# Mutating a minibinder against a Thiomonas carboxypeptidase regulatory-like domain-containing protein

The target was a carboxypeptidase regulatory-like domain-containing protein from Thiomonas sp. X19.

Target sequence: MKHFPTSLKCVALLAAALLPLAASQAHAAAIHTQGSIQYVCGGVGQGSLQKMQAQAAKFNLGFWMVKGPQGEYLANVPVKVMQNGKTLAKFTVGGPLCYLKAPAGTYTIEGRHDGQLRTIRAQSGTTAHYLRW

Starting binder: SAEEEAEIARLRREIERLMRELRKMGETAIAEDAAEYFEYANGRPAGERIREYRRLLTYLRDQRKSLEAAQ

Structure prediction before any mutation:
Amino acid sequence: MKHFPTSLKCVALLAAALLPLAASQAHAAAIHTQGSIQYVCGGVGQGSLQKMQAQAAKFNLGFWMVKGPQGEYLANVPVKVMQNGKTLAKFTVGGPLCYLKAPAGTYTIEGRHDGQLRTIRAQSGTTAHYLRW
Amino acid sequence: SAEEEAEIARLRREIERLMRELRKMGETAIAEDAAEYFEYANGRPAGERIREYRRLLTYLRDQRKSLEAAQ
């Protein structure tokens, strides 16, 4: 009768193929600051929007920039964020959506597209504002 | 319908052309962002697809125009 086989001291080196589980880390989009206004703006793709949404709790304002009855997305819109007749921030938005953090209140947001000015009054507490051409 | 399919084909060609132009201009990140939206649109029913392509096309035309104006 054969005795016990020799003990298994073979540590199988599982060469884990390190598939890094690259969790696609949705890197937080860079926040910009002008005075009391912080903002982040994104493109149209899911990855861009995920980066913005990862920081959504930090923001109390936002706006889309669209045209026509289909809500066509605009890009590279120069904007001003104003309050009480003063310009608080001025920047050009590369994509159709910005989130902002600002002191509680109501702001005037002005955008220019194809030579056309549009303005809205945007009360803090929601990101669902629209500049529409 | 045949009219819808022809319009889809036309819009797809124009979107692909504009994304190639953006890549040639060095704007690979913008083109990749647009490509993500294009894939989303490609998954829509044909009638919705045309609308989503038109939304993307306006965005791409704005991007292209702004880059040319910066020259």
């Amino acid at each position: 009768m054969k005795h016990f086989p020799t003990s298994l001291k073979c540590v199988a080196l599982l060469a884990a193929a390190l598939l890094p589980l690259a969790a696609s880390q949705a890197h937080a989009a860079a926040i910009h600051t002008q005075g009391s206004i912080q903002y982040v703006c994104g493109g149209v793709g899911q990855g861009s929007l995920q980066k913005m949404q990862a920081q959504a709790a930090k923001f109390n304002l936002g706006f889309w920039m669209v045209k026509g009855p289909q809500g066509e997305y605009l890009a590279n819109v120069p904007v001003k964020v104003m309050q009480n007749g003063k310009t608080l921030a001025k920047f050009t938005v590369g994509g159709p959506l910005c989130y902002l953090k600002a002191p509680a209140g109501t702001y005037t947001i002005e955008g220019r597209h194809d030579g056309q000015l549009r303005t809205i009054r945007a009360q803090s507490g929601t990101t669902a504002h629209y500049l529409r051409w | 319908s045949a009219e819808e399919e022809a319009e889809i084909a036309r819009l797809r060609r124009e979107i692909e052309r504009l994304m190639r132009e953006l890549r040639k201009m060095g704007e690979t990140a913008i083109a990749e962002d647009a490509a993500e939206y294009f894939e989303y649109a490609n998954g829509r029913p044909a009638g919705e697809r045309i609308r989503e392509y038109r939304r993307l096309l306006t965005y791409l035309r704005d991007q292209r125009k702004s880059l040319e104006a910066a020259q």

All structures and binding changes described here were computed predictions, not measurements.

## Round 1: Met25Phe/Glu36Asp

The Met25Phe/Glu36Asp binder was predicted to grip the target more tightly than the starting design, and became the current lead. In helix 2, Asp36 kept the glutamate's hydrogen bonds to the backbone of target Gln46 and Gly47, and added packing against Gly45 and Gln46. Binder Ser66 also gained a hydrogen bond to target Asn76. The shorter acid may have fitted more snugly, although Phe25, in helix 1 and without lasting target contact, could have contributed indirectly.

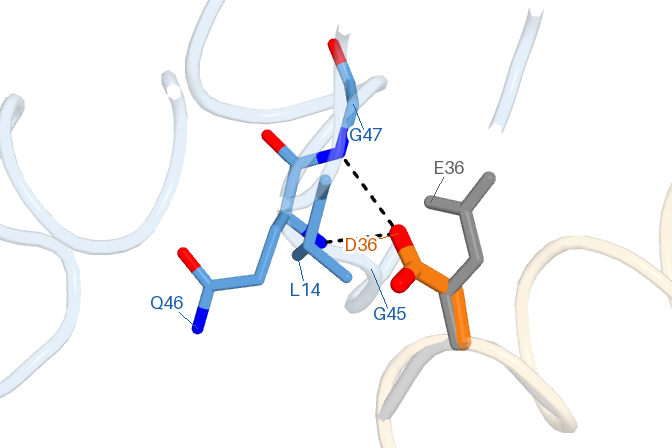
Glu36Asp beside target Gly45, Gln46 and Gly47, with the old side chain gray, the new one orange and target residues blue. Dashes in these pictures mark polar contacts in a single prediction; the discussion ignores those that don't recur across predictions.

## Round 2: Arg55Ala/Asp62Glu

Predicted binding deteriorated sharply after Arg55Ala/Asp62Glu, and the binder could not be placed reliably. Both positions lay in helix 3. Arg55 had hydrogen-bonded to target Tyr73 and the backbone of Gln70 and Gly71, all probably beyond alanine's reach. Asp62 had bonded to target His113 and the Ala75 backbone, a geometry the longer glutamate may have upset.

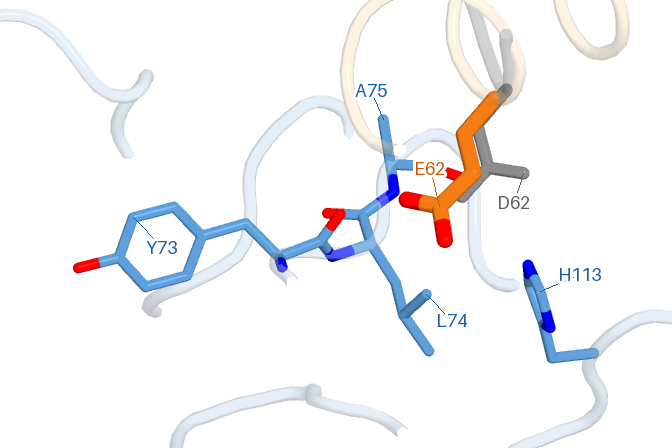
Asp62Glu laid onto the earlier pose, near target Ala75 and His113.

## Round 3: Tyr37Ser/Arg44Lys

The Tyr37Ser/Arg44Lys variant was predicted to bind far more weakly than the current lead, with no dependable docking arrangement. Tyr37, in helix 2, had rested against target Val44 and Tyr73, and a small polar serine probably covered that surface poorly. Binder Arg44 sat in a loop without persistent target contact, but an effect on the fold could not be excluded.

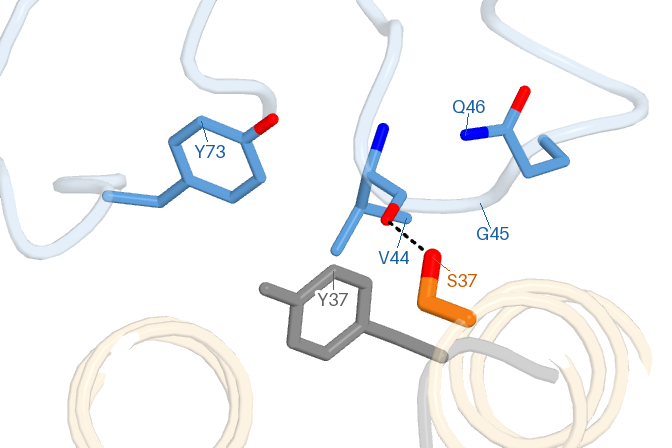
Tyr37Ser with target Val44 and Tyr73.

## Round 4: Tyr37Ala/Ser66Ala

Tyr37Ala/Ser66Ala brought a loss of predicted affinity. Ala37 still touched target Val44 but no longer reached Tyr73, while Ala66, in helix 3, packed against target Asn76 instead of hydrogen-bonding to it. Binder Asp33 lost its Gly43 contact and Val44 backbone bond, and binder Gln63 its bond to Asn76. Binder Tyr59 gained a bond to the target's Gly94 backbone, apparently too little to compensate.

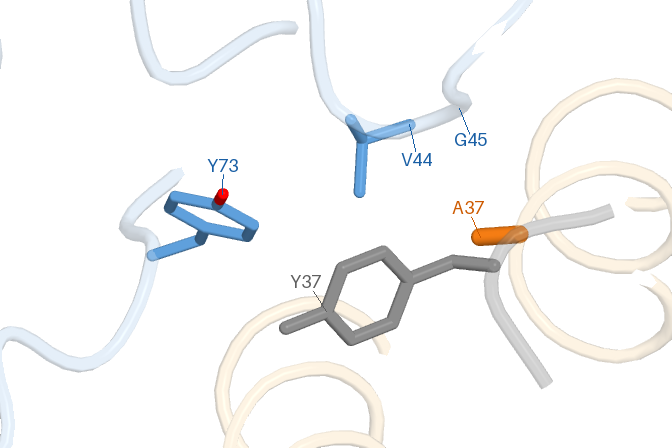
Tyr37Ala with target Val44, Gly45 and Tyr73.

## Round 5: Glu32Arg/Arg55Leu

The Glu32Arg/Arg55Leu form was expected to hold the target much less tightly, and its position was uncertain. Glu32, in helix 2, had only grazed target Ser24. Arg55 was the likelier culprit: leucine could offer nonpolar packing, but no side-chain hydrogen bonds to the target's Gln70–Tyr73 loop. The charge reversal at binder position 32 remained a possible contributor.

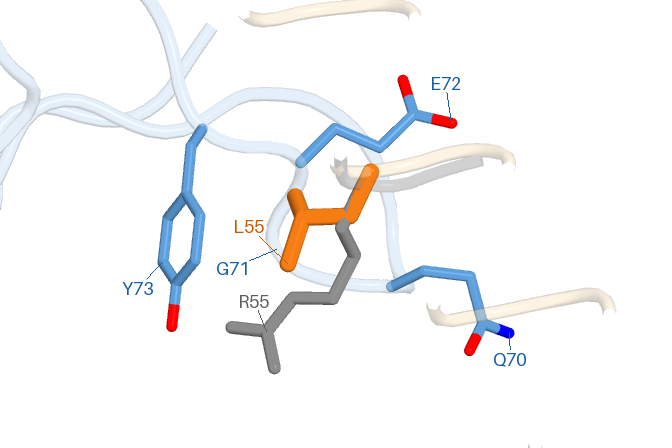
Arg55Leu laid onto the earlier pose, beside target Gln70 through Tyr73.

## Round 6: Thr58Ser/Ser66Ala

Modelled binding improved greatly with Thr58Ser/Ser66Ala, which joined Met25Phe/Glu36Asp in the current lead. In helix 3, Thr58 had packed against target Lys67 and Glu72 and hydrogen-bonded to Glu72. Ser58 kept the Glu72 packing but bonded to the Tyr73 backbone instead, perhaps because losing the methyl group let the hydroxyl reorient. Ala66 again traded a hydrogen bond for packing against target Asn76, and alanine may also have steadied the helix. The credit belonged to the pair.

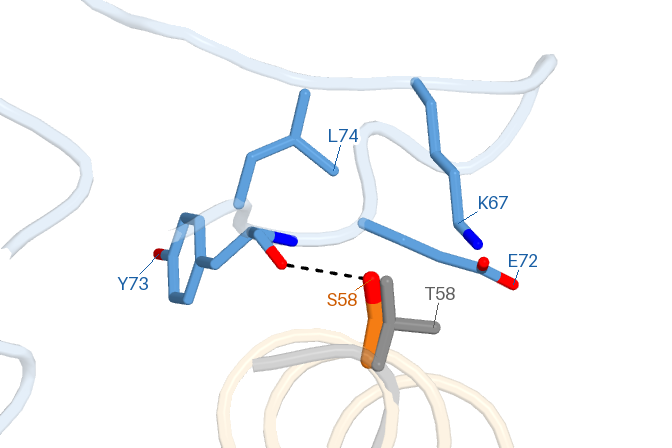
Thr58Ser among target Lys67, Glu72, Tyr73 and Leu74.

## Round 7: Glu4Gln/Tyr37Ala

For Glu4Gln/Tyr37Ala, computed binding was weaker than that of the current lead. Position 4, in helix 1, made no regular target contact with either residue. Ala37 again lost target Tyr73, binder Asp33 lost its Gly43 packing and Val44 backbone bond, and binder Arg51 left target Gln70. Removing the ring may have loosened neighbouring contacts.

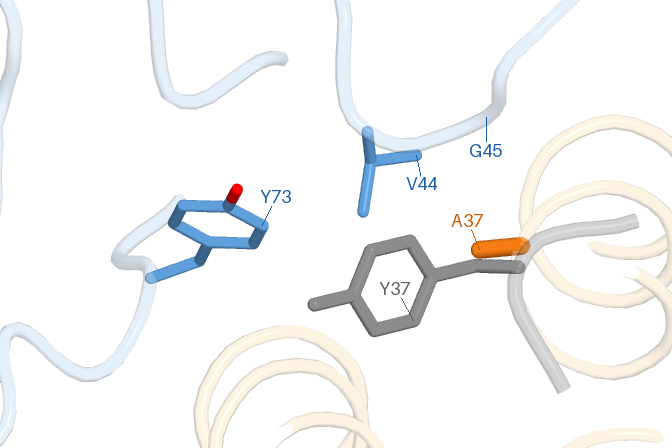
Tyr37Ala near target Val44 and Tyr73.

## Round 8: Tyr37Ala/Glu39Arg

Tyr37Ala/Glu39Arg left predicted affinity about level, and was not kept. Position 39, in helix 2, formed no stable target contact before or after. Ala37 retained only target Val44, but this time binder Asp33 kept its interactions. That suggested the ring's contact with target Tyr73 was dispensable when the surrounding network held.

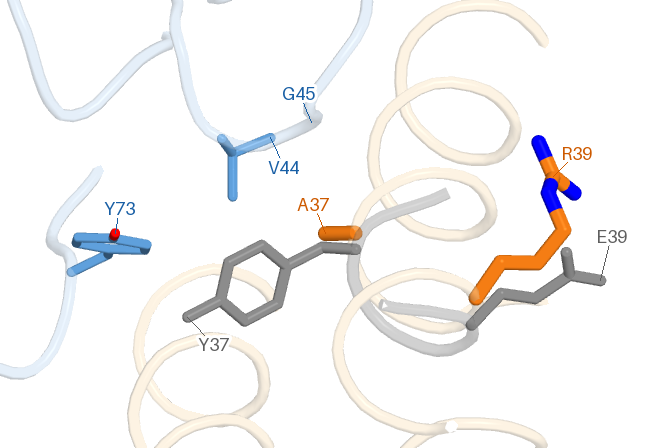
Tyr37Ala and Glu39Arg, with target Val44, Gly45 and Tyr73.

## Round 9: Arg51Ser/Gln63Glu

The Arg51Ser/Gln63Glu binder was predicted to grip far less tightly, and no trustworthy complex emerged. In helix 3, Arg51 had leaned on target Gln70, while Gln63 had packed against target Ala75 and hydrogen-bonded to Asn76 and the Gly94 backbone. Glutamate preserved the shape but replaced a hydrogen-bond donor with a negative charge, plausibly a poor match for a backbone carbonyl. Shortening residue 51 may have added to the cost.

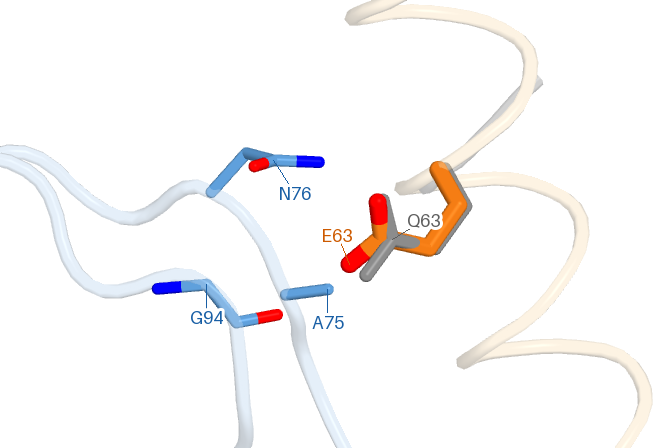
Gln63Glu laid onto the earlier pose, near target Ala75, Asn76 and Gly94.

## Round 10: Ala34Ile/Leu56Asn

After Ala34Ile/Leu56Asn, predicted binding fell steeply and the binder's placement became unreliable. Ala34 in helix 2 and Leu56 in helix 3 had each only brushed target Val44, so direct contacts explained little. A bulky isoleucine and a polar asparagine may have disturbed the packing between the two helices.

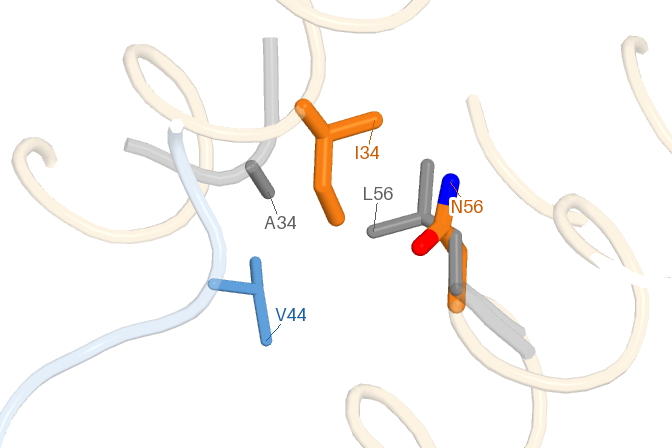
Ala34Ile and Leu56Asn laid onto the earlier pose, beside target Val44.

## Round 11: Ile30Leu/Asp62Tyr

The Ile30Leu/Asp62Tyr variant was computed to bind much more weakly, without a well-defined pose. Ile30, in helix 2, had no sustained target contact. Asp62 had fitted against target Ala75 and His113, hydrogen-bonding to His113 and the Ala75 backbone. A tyrosine ring was probably too large there, consistent with the earlier glutamate result, though neither substitution was tested alone.

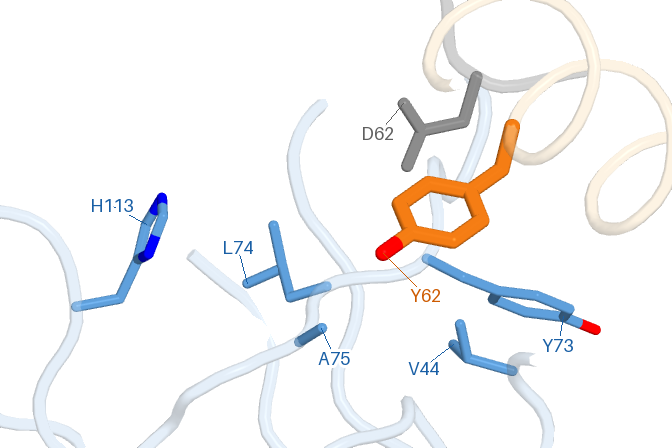
Asp62Tyr with target Tyr73, Leu74, Ala75 and His113.

## Round 12: Ala29Asn/Arg55Leu

Ala29Asn/Arg55Leu produced a large predicted loss of affinity, again with no convincing bound arrangement. Ala29, in helix 2, had not engaged the target steadily. Replacing Arg55 had now gone badly alongside three different partner mutations, strengthening the inference that its long, hydrogen-bond-donating side chain secured the target's Gln70–Tyr73 loop.

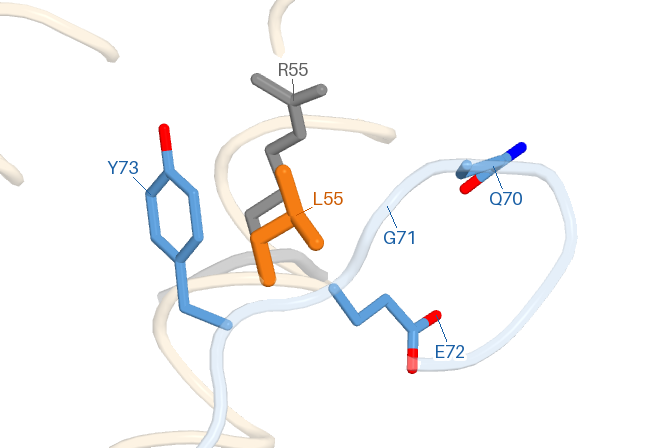
Arg55Leu superposed on the earlier pose, with target Gln70, Gly71, Glu72 and Tyr73.

## Round 13: Asp33Val/Ser58Tyr

With Asp33Val/Ser58Tyr, the modelled grip was far looser and the docking uncertain. Asp33, in helix 2, had packed against target Gly43 and Val44 and hydrogen-bonded to Ser48 and the backbone of Val44 and Gly45. Valine's side chain could form no such bonds. Tyrosine at position 58 probably also crowded target Glu72 and Tyr73, so either mutation might have sufficed.

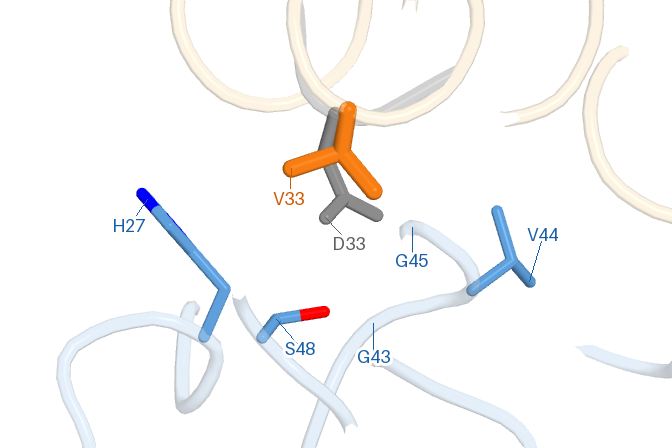
Asp33Val laid onto the earlier pose, near target Gly43, Val44, Gly45 and Ser48.

## Round 14: Glu27Arg/Tyr37Ala

Predicted binding remained comparable after Glu27Arg/Tyr37Ala, and the current lead stood. Position 27, in a binder loop, had no consistent target contact in either form. Ala37 again touched target Val44 without Tyr73, and binder Arg55 lost its bond to the target's Gln70 backbone. As in round 8, Asp33 kept its contacts, which may explain why alanine was tolerated.

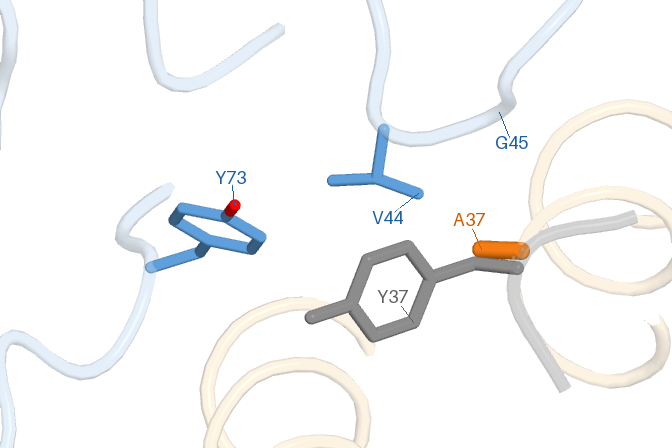
Tyr37Ala alongside target Val44, Gly45 and Tyr73.

## Round 15: Phe25Leu/Arg51Ile

The Phe25Leu/Arg51Ile variant was predicted to bind on par with the current lead, and was not adopted. Leu25, like phenylalanine, made no lasting target contact. Ile51 packed against target Gln70 as arginine had, suggesting that this position needed some nonpolar bulk more than a positive charge.

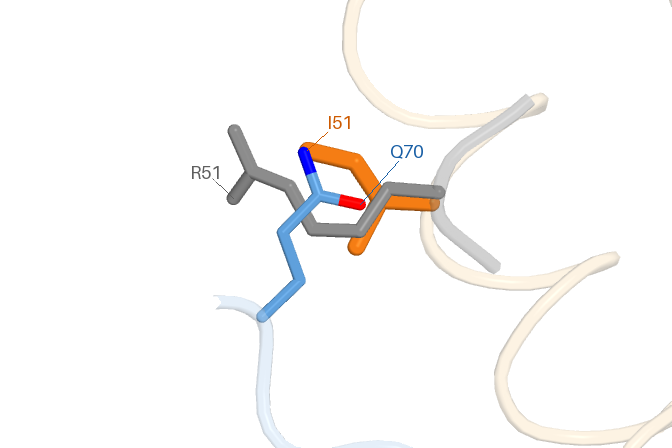
Arg51Ile beside target Gln70.

## Round 16: Ile30Val/Asp36Gln

Ile30Val/Asp36Gln gave roughly unchanged predicted affinity and was not carried forward. Val30 likewise had no steady hold on the target. Gln36 kept the backbone hydrogen bonds to target Gln46 and Gly47 and the Gly45 contact, but lost the Gln46 packing, while binder Asp33 lost its bond to target Ser48. A neutral hydrogen-bond acceptor therefore seemed adequate at position 36.

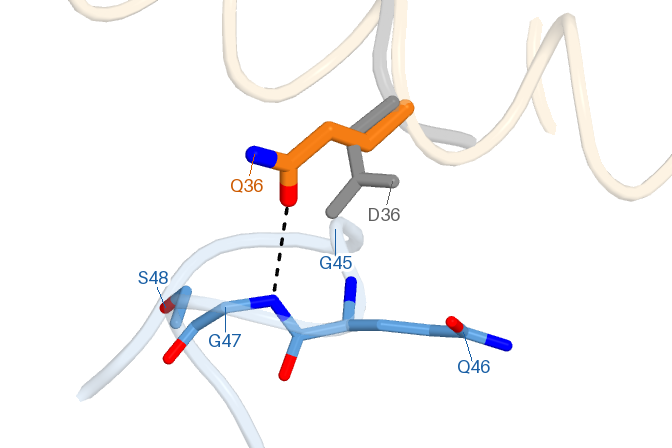
Asp36Gln with target Gly45 through Ser48.

## Round 17: Arg54Gln/Gln63Arg

The Arg54Gln/Gln63Arg binder was expected to grip the target less tightly. Position 54, in helix 3, only skimmed target Gln70 and Glu72 with either residue. Arg63 kept the contact with target Ala75 and the Gly94 backbone bond, and added packing against Gly94, but lost the hydrogen bond to Asn76. Glutamine's amide, able both to donate and to accept, probably suited this spot better.

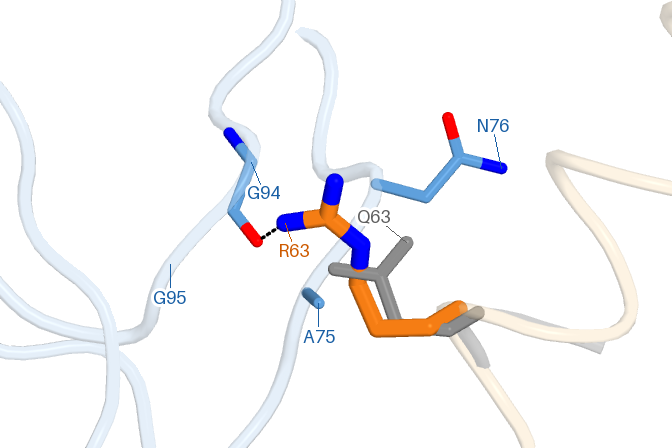
Gln63Arg among target Ala75, Asn76, Gly94 and Gly95.

## Round 18: Tyr37Phe/Ser58Gly

Computed binding worsened greatly after Tyr37Phe/Ser58Gly. Phe37 preserved the packing against target Val44 and Tyr73, but Gly58 lost the Tyr73 backbone bond and scarcely met that residue or Glu72. Binder Arg51 also left target Gln70, and Arg55 lost its bonds to the Gln70 and Gly71 backbone. Glycine, lacking a hydroxyl and unfavourable in helices, was the more likely cause.

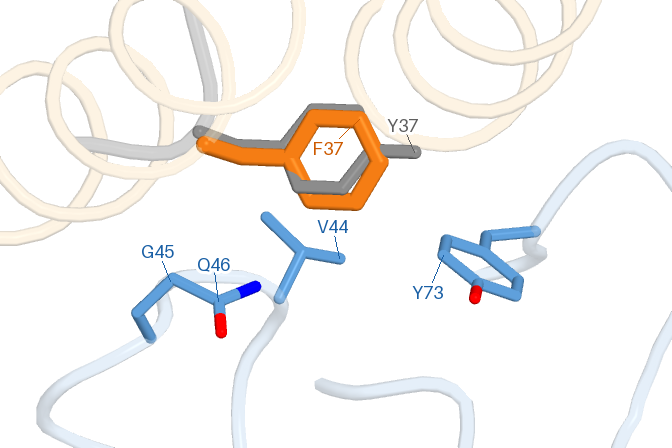
Tyr37Phe with target Val44, Gly45, Gln46 and Tyr73.

## The resulting design

The best design was the round 6 lead, Met25Phe/Glu36Asp/Thr58Ser/Ser66Ala. It was predicted to bind far better than the starting design, with a confidently modelled interface.

Final binder: SAEEEAEIARLRREIERLMRELRKFGETAIAEDAADYFEYANGRPAGERIREYRRLLSYLRDQRKALEAAQ

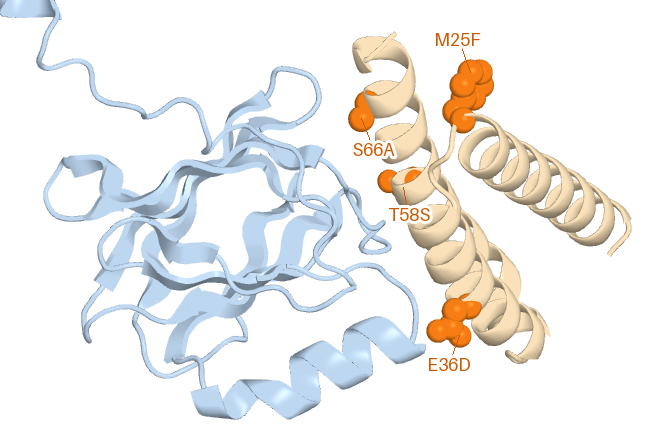
The whole complex, with the target pale blue, the binder pale orange and side chains differing from the start as orange spheres.

## What the predictions favored

The predictions favored polar side chains sized to meet the target's exposed backbone, although paired mutations left every single-position preference an inference.

On helix 2, that meant Asp33 against target Gly43–Gly45 and Ser48, and an acceptor such as aspartate or glutamine at position 36 for the Gln46–Gly47 backbone. Tyrosine was the safest choice at position 37, over target Val44 and Tyr73, with alanine tolerated only sometimes.

On helix 3, the favored set was Arg55 for the target's Gln70–Tyr73 loop, a small hydroxyl at position 58 for the Tyr73 backbone, Asp62 for Ala75 and His113, and Gln63 between Asn76 and Gly94. Arginine or isoleucine served at position 51 against target Gln70, and alanine at position 66 against Asn76. Binder Tyr59, contacting target Val44, Tyr73, Ala75 and Pro96, and binder Lys65, salt-bridged to Asp114, were never varied.

The predictions argued against replacing binder Asp33 or Arg55 with nonpolar residues, enlarging Asp62, charging position 63, placing glycine or tyrosine at 58, or combining bulk at 34 with polarity at 56.